# Side-chain changes in a minibinder against a PqqD family chaperone

The target is a lasso peptide biosynthesis PqqD family chaperone from Streptomyces.

Target sequence: MRFALPPHVTNTETEHGAVLLNEKTGRYWQANDAGARVLRCLLDGGTAETAAAALRPGDPKAYERALRDVRAMIDGLRDAGLVIS

Starting binder sequence: MKKEDIKQAYIIIVKNKNGKLLTIYLVVYEKDGEEYLIALHIDDDGKLLKSPAHKIESDVILYDIDPEEFEEATEEEKLIFKYAKEFLQ

Computed backbone of the complex, before any changes:
């Protein structure tokens, strides 16, 4: 499944993560550095698994926690209307 | 609340529904063994306003920011803001 931003959603990377704006609603979301990296990975054609692996390379226990967190973020992005998937 | 409880602080600019640019301070702080994210903003009257504090339960964070939901900061949150400004120096 491939992710994209809707035309009315902007993603602005910051020094410490990203800010997403839904221009139709005027609502903002703050993503930390890890969240911004996950979003970039997904927009580049990655999966939840590749994003989680990039966040926690070489640690199987941390990978499973990261994968759960990434999947929760994807659900949040969809629920907020911030991505097309 | 101690200065060392501030773990991260930074600034973003958001636009409210009236088109006005607001400077939002985003602060990660530790309290009672947990980490929280709070957004803080100084209004036109010089009053410090704050979001609800969001407990950080995930390494991957996505939280909404709605300045319309901000309330007046408590005394503890005023200390958080003071220490956050020192952190940013």

All structures and binding effects here are computed rather than measured, and may be mistaken.

## Design 1: V60M and L62F

In the starting binder, Val60 rests against target Val38, Asp69 and Met73, and Leu62 against target Trp29 and Leu77. V60M and L62F enlarge both side chains.

The predicted effect is negative, so the start remains the running best. Met60 adds contacts with target Ala34, Gly35 and Val70, and Phe62 with target Leu20. The larger residues may crowd this surface together, but their separate effects cannot be read here.

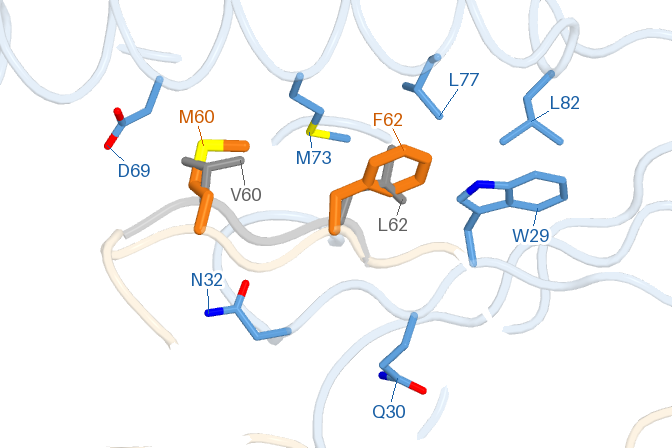
V60M and L62F near target Trp29, Asp69, Met73 and Leu77, with old side chains gray, new ones orange and target residues blue. Here and below, any dashes link polar atoms that lie close in one sampled model; the text follows the consensus of the predictions, so the two can differ.

## Design 2: V60N and L62F

V60N puts a polar amide where the binder's valine touches target Val38, Asp69 and Met73, while L62F again replaces the leucine beside target Trp29 and Leu77.

This design comes out behind the start in the prediction. Its placement on the target is too uncertain for contacts to explain the result, although asparagine may be poorly suited to a largely nonpolar patch.

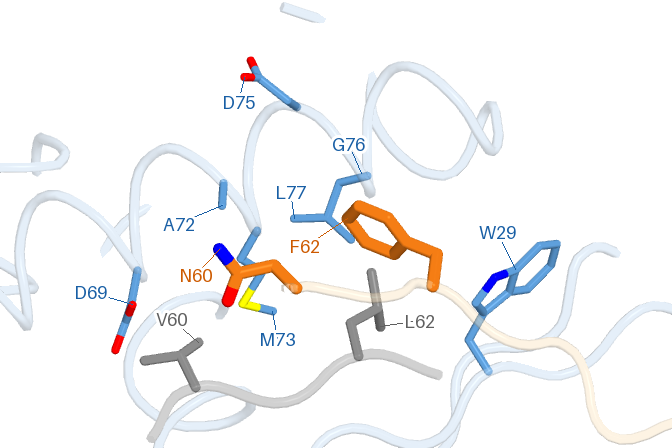
V60N and L62F laid onto the starting design's pose, near target Trp29, Asp69, Met73 and Leu77.

## Design 3: D64E

Binder Asp64, on the fifth strand, forms a salt bridge with target Arg27 and lies against target Trp29. D64E lengthens it by one methylene group.

Predicted affinity rises sharply, making this the running best. Glu64 keeps the same partners, and binder Leu62 now touches target Gly76. The longer side chain probably lets the carboxylate meet the arginine with better geometry.

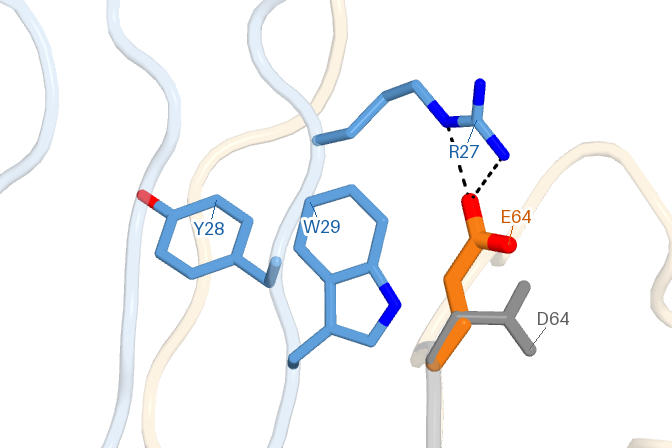
D64E beside target Arg27, Tyr28 and Trp29.

## Design 4: L62I

In the running best, Leu62 contacts target Trp29, Met73, Gly76 and Leu77. L62I moves its branch point nearer the backbone.

The change is predicted to be very harmful and is dropped. Ile62 trades target Met73 and Gly76 for Leu20 and Ala31, and the backbone of binder Asp59 loses its hydrogen bond to target Asp69. Since size is unchanged, the branching may be shifting the strand and its neighboring loop.

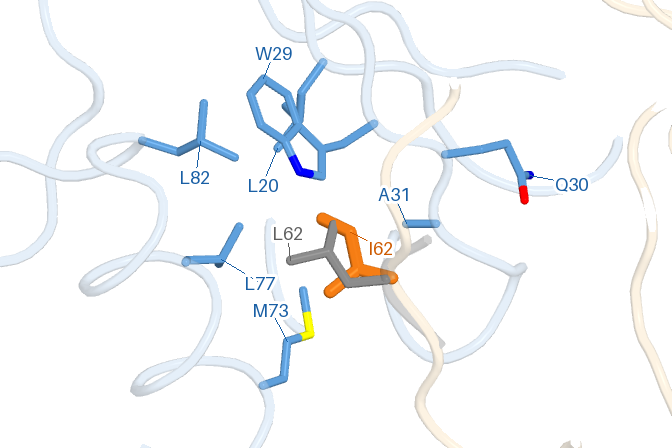
L62I among target Leu20, Trp29, Ala31, Met73 and Leu77.

## Design 5: S58A and D59A

In a binder loop, Ser58 hydrogen-bonds to target Asp69. Its neighbor Asp59 sits near that same acid, forms a salt bridge with target Arg56, and bonds through its backbone to target Asn32 and Asp69. Both become alanine.

Predicted affinity falls steeply, and neither change is kept. The backbone bonds survive, but the salt bridge is gone and Ala58 merely touches Asp69. Removing both polar groups apparently outweighs any relief of charge repulsion.

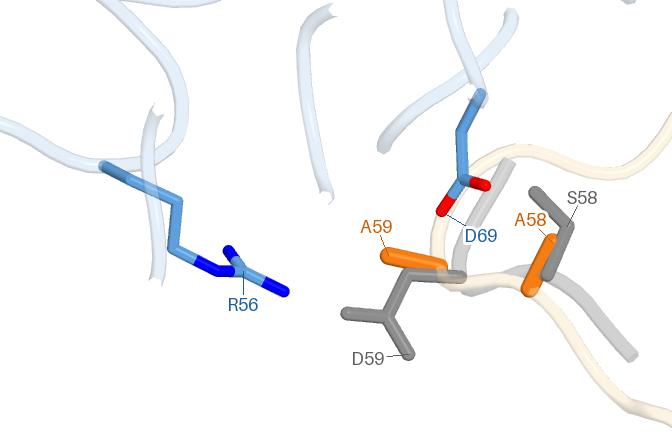
S58A and D59A beside target Arg56 and Asp69.

## Design 6: L62F

L62F alone places an aromatic ring where the binder's leucine meets target Trp29, Met73, Gly76 and Leu77.

The predicted effect is about neutral, so leucine stays. Phe62 keeps those contacts and reaches target Leu82, while binder Val60 loses touch with target Val38. This tolerance points to position 60 as the likelier problem in designs 1 and 2, though those lack Glu64.

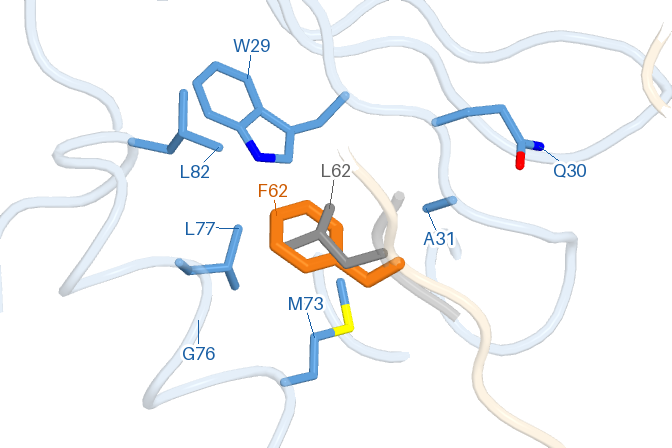
L62F among target Trp29, Met73, Gly76, Leu77 and Leu82.

## Design 7: L26S and I65N

Binder Leu26, on the second strand, leans on target Gln30. Binder Ile65 lies against target Tyr28 and pairs with its backbone. L26S and I65N make both positions polar.

The pair comes out ahead in the prediction and joins D64E in the running best. Ser26 hydrogen-bonds to Gln30, Asn65 adds a hydrogen bond to Tyr28, and binder Lys15 gains a salt bridge with target Glu23. Polar partners plausibly suit this part of the target, but this comparison cannot credit either change alone.

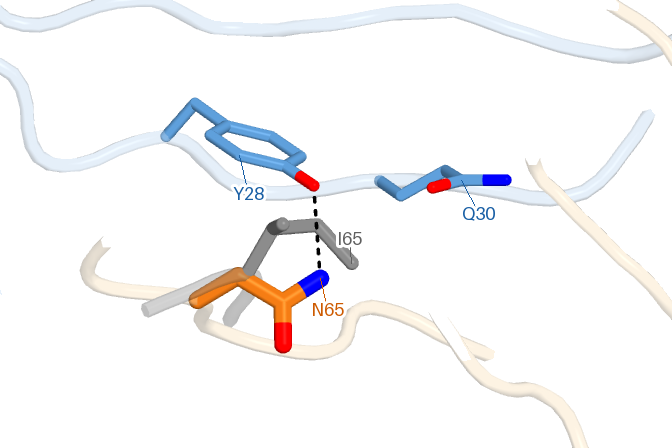
I65N beside target Tyr28 and Gln30.

## Design 8: L62F and N65W

Binder Leu62 now touches target Trp29, Ala31, Met73 and Leu77, and binder Asn65 bonds to target Tyr28. L62F and N65W make both aromatic.

Together they are predicted to be harmless, without earning a place in the running best. Trp65 keeps the backbone pairing and reaches target Gln30, while Phe62 picks up target Leu20 and Gly76. That packing may offset lost hydrogen bonds, including the one from binder Gln8 to target His16.

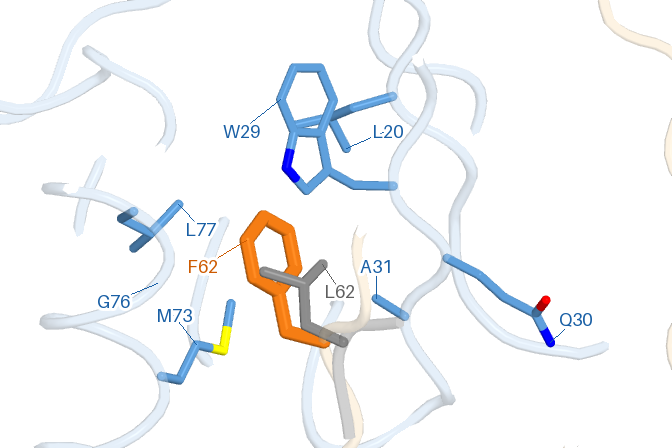
L62F among target Leu20, Trp29, Met73, Gly76 and Leu77.

## Design 9: S26N

Binder Ser26 hydrogen-bonds to target Gln30, and S26N exchanges its hydroxyl for an amide.

Predicted affinity holds roughly steady, and serine is retained. Asn26 also bonds to Gln30, suggesting that either small polar residue can serve.

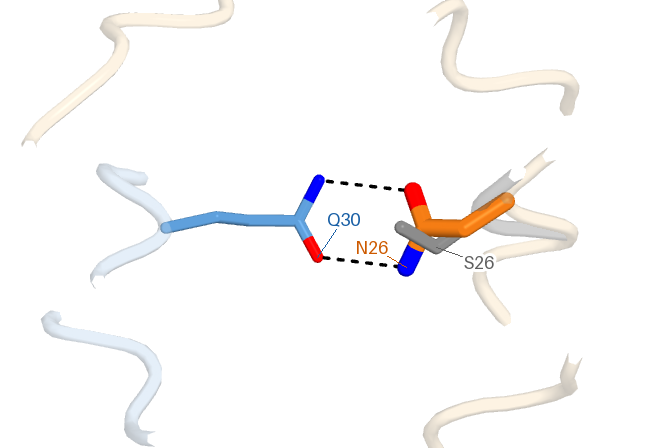
S26N beside target Gln30.

## Design 10: E64M and N65W

E64M removes the binder charge that pairs with target Arg27 beside Trp29. N65W replaces the amide bonded to target Tyr28.

The predicted effect is strongly negative, and both are discarded. Met64 touches Arg27 and Trp29 but cannot form a salt bridge, and binder Glu69 also loses its bridge to Arg27. Trp65 keeps the backbone pairing and bonds to target Gln30. Because design 8 tolerates Trp65, the missing charge is the likelier cause.

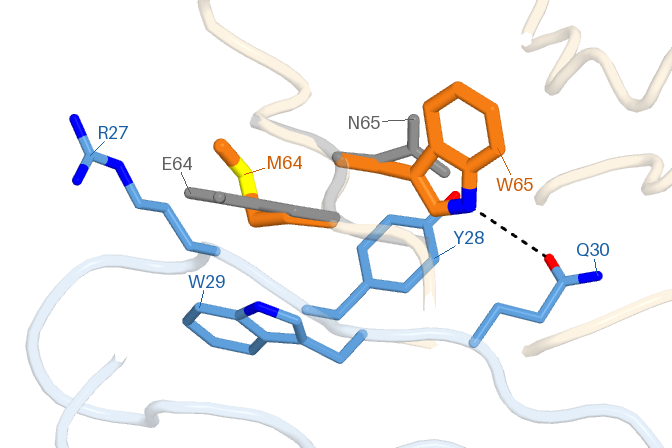
E64M and N65W along target Arg27, Tyr28, Trp29 and Gln30.

## Design 11: Q8Y

Gln8, on the binder's first strand, touches and hydrogen-bonds to target His16. Q8Y substitutes an aromatic ring.

The design comes out about level with the running best in the prediction and is set aside. Tyr8 contacts His16 without the hydrogen bond, so that bond seems dispensable.

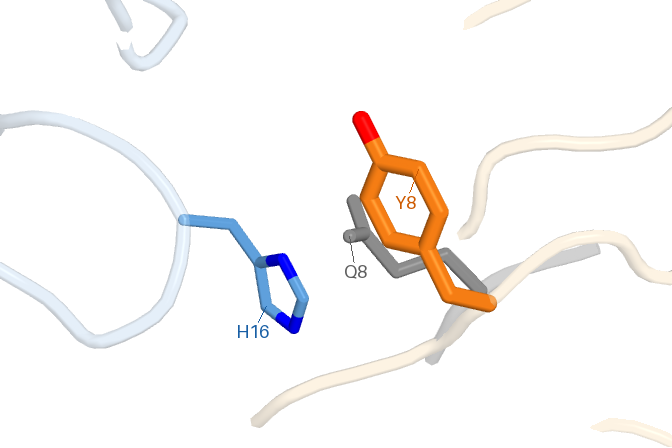
Q8Y beside target His16.

## Design 12: S58Q

S58Q lengthens the binder loop residue that hydrogen-bonds to target Asp69.

There is little predicted effect, and Ser58 stays. Gln58 preserves the bond and rests against Asp69, which also gains bonds from the backbone of binder Asp59 and Val60. These additions may do little more than replace bonds to water.

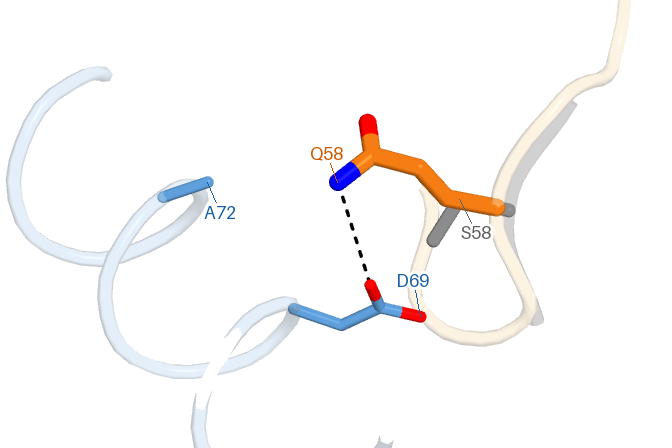
S58Q near target Asp69 and Ala72.

## Design 13: P67N

Binder Pro67, in the loop after the fifth strand, sits against target Tyr28. P67N replaces its rigid ring with a polar side chain.

The change is predicted to be harmless but no help, so proline remains. Asn67 hydrogen-bonds to Tyr28 while the side chain of binder Asn65 switches from Tyr28 to target Gln30, apparently an even exchange.

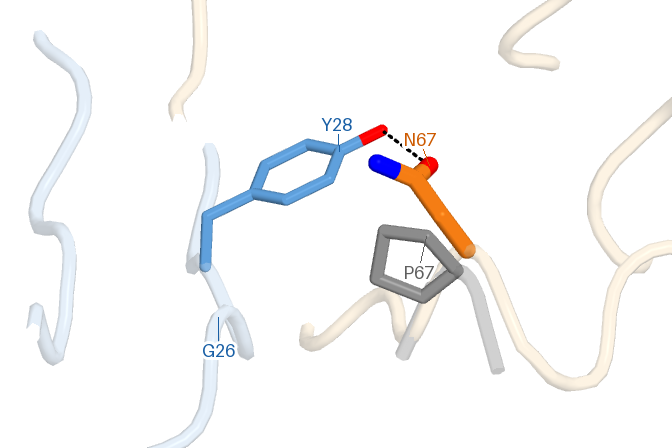
P67N near target Gly26 and Tyr28.

## Design 14: D59L and L62K

D59L removes the binder acid paired with target Arg56. L62K puts a positive charge where leucine meets target Trp29, Ala31, Met73 and Leu77.

This design comes out far behind in the prediction and is rejected. Leu59 touches target Leu55 and Ala66 but makes no salt bridge, Lys62 retains only Trp29 and Met73, and binder Ser58 loses its bond to target Asp69. Either the loop's lost polar contacts or a charge in nonpolar surroundings could be responsible.

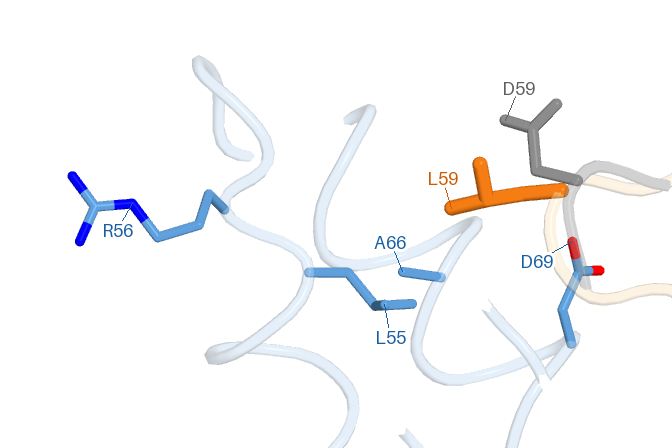
D59L among target Leu55, Arg56, Ala66 and Asp69.

## Design 15: N65I

Binder Asn65 bonds to target Tyr28 through both backbone and side chain. N65I restores the starting residue while leaving Ser26 in place.

Predicted affinity scarcely moves, and the running best keeps Asn65. Ile65 loses the side-chain bond but maintains the packing and backbone pairing. The gain in design 7 therefore probably owes more to L26S.

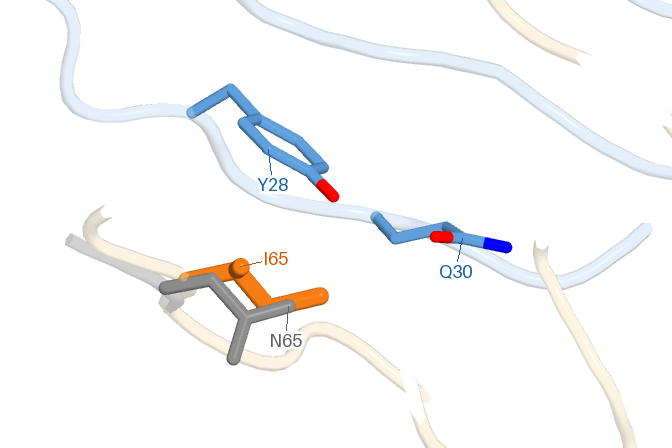
N65I beside target Tyr28 and Gln30.

## Design 16: V60L

Binder Val60 contacts target Asp69 and Met73 in the running best. V60L adds a carbon.

The predicted effect is roughly neutral, so valine stays. Leu60 extends to target Ala34, Gly35 and Val70, much as Met60 does in design 1. Reaching these residues seems to bring no benefit, and the contacts do not explain why the two designs fare differently.

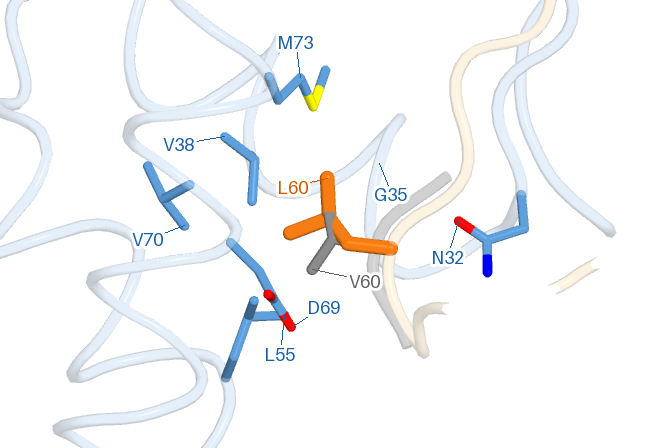
V60L among target Gly35, Asp69, Val70 and Met73.

## Design 17: I61G and L62G

Binder Ile61 touches target Asn32 and bonds to it through the backbone, while Leu62 sits against target Trp29, Ala31, Met73 and Leu77. I61G and L62G remove both side chains.

Surprisingly, the pair is predicted to be harmless, though it is not carried forward. Gly61 keeps the backbone bonds, Gly62 only grazes the target, and binder Asp59 loses its salt bridge to target Arg56. The contacts do not explain this tolerance. It suggests that an ill-fitting side chain at 62 costs more than none, and that the Arg56 bridge alone does not account for designs 5 and 14.

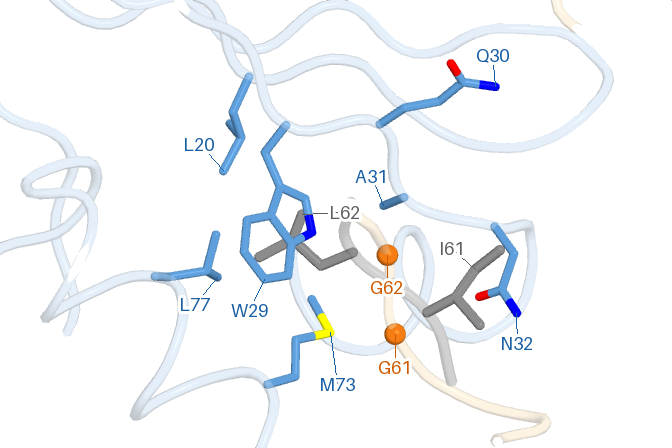
I61G and L62G near target Trp29, Ala31, Asn32, Met73 and Leu77.

## Design 18: Y10E

Tyr10, on the binder's first strand, lies against target His16 and hydrogen-bonds to target Gln30. Y10E replaces the ring with a flexible acid.

The predicted effect is positive, and this becomes the running best. Glu10 hydrogen-bonds to target Thr14 and to the backbone of target Glu15 and His16, nestling against both. Nearby, binder Ile12 and Val14 leave target Tyr28, with Ile12 gaining target Thr14 and Val14 gaining target Thr12 and Val19. A carboxylate readily accepts bonds from hydroxyl and backbone NH groups, which probably suits it to this target loop.

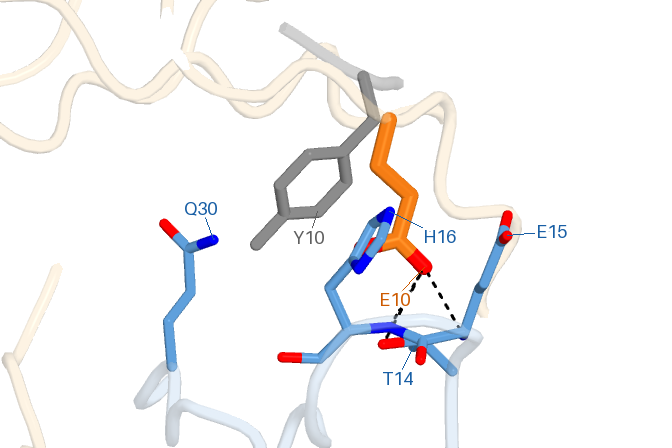
Y10E near target Thr14, Glu15, His16 and Gln30.

## The binder with Y10E, L26S, D64E and I65N

Design 18 is the overall best. It comes out far ahead of the start in the prediction, and its interface is modelled with confidence.

Final binder sequence: MKKEDIKQAEIIIVKNKNGKLLTIYSVVYEKDGEEYLIALHIDDDGKLLKSPAHKIESDVILYENDPEEFEEATEEEKLIFKYAKEFLQ

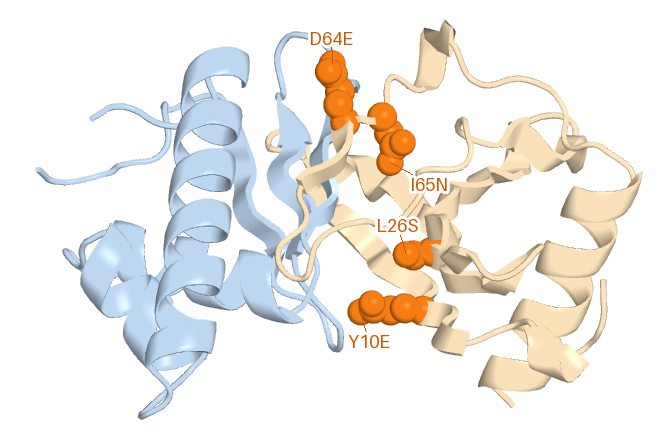
The whole final complex, with the target pale blue, the binder pale orange and side chains that differ from the start as orange spheres.

## What this target wants from a binder

The predictions favor a binder strand that pairs through the backbone of positions 63 and 65 with target Gln30 and Tyr28. Between them, position 64 shows the clearest preference: glutamate facing target Arg27, rather than the shorter aspartate or, probably, an uncharged residue. They also favor glutamate at binder position 10 for the target loop from Thr14 to His16, and probably a small polar residue at binder position 26 for target Gln30.

Binder positions 60 and 62 cover the nonpolar surface around target Met73. Valine or leucine suits 60, and leucine or phenylalanine suits 62, although glycines at 61 and 62 together are tolerated. In the adjoining loop, a hydrogen-bond donor at 58 and aspartate at 59 are the safest choices. Binder positions 8, 65 and 67 accept quite different side chains.

The predictions argue against isoleucine at 62 and against stripping the polar groups from both 58 and 59. Methionine or asparagine at 60, leucine at 59 and lysine at 62 are also suspect, though each appears only alongside another change.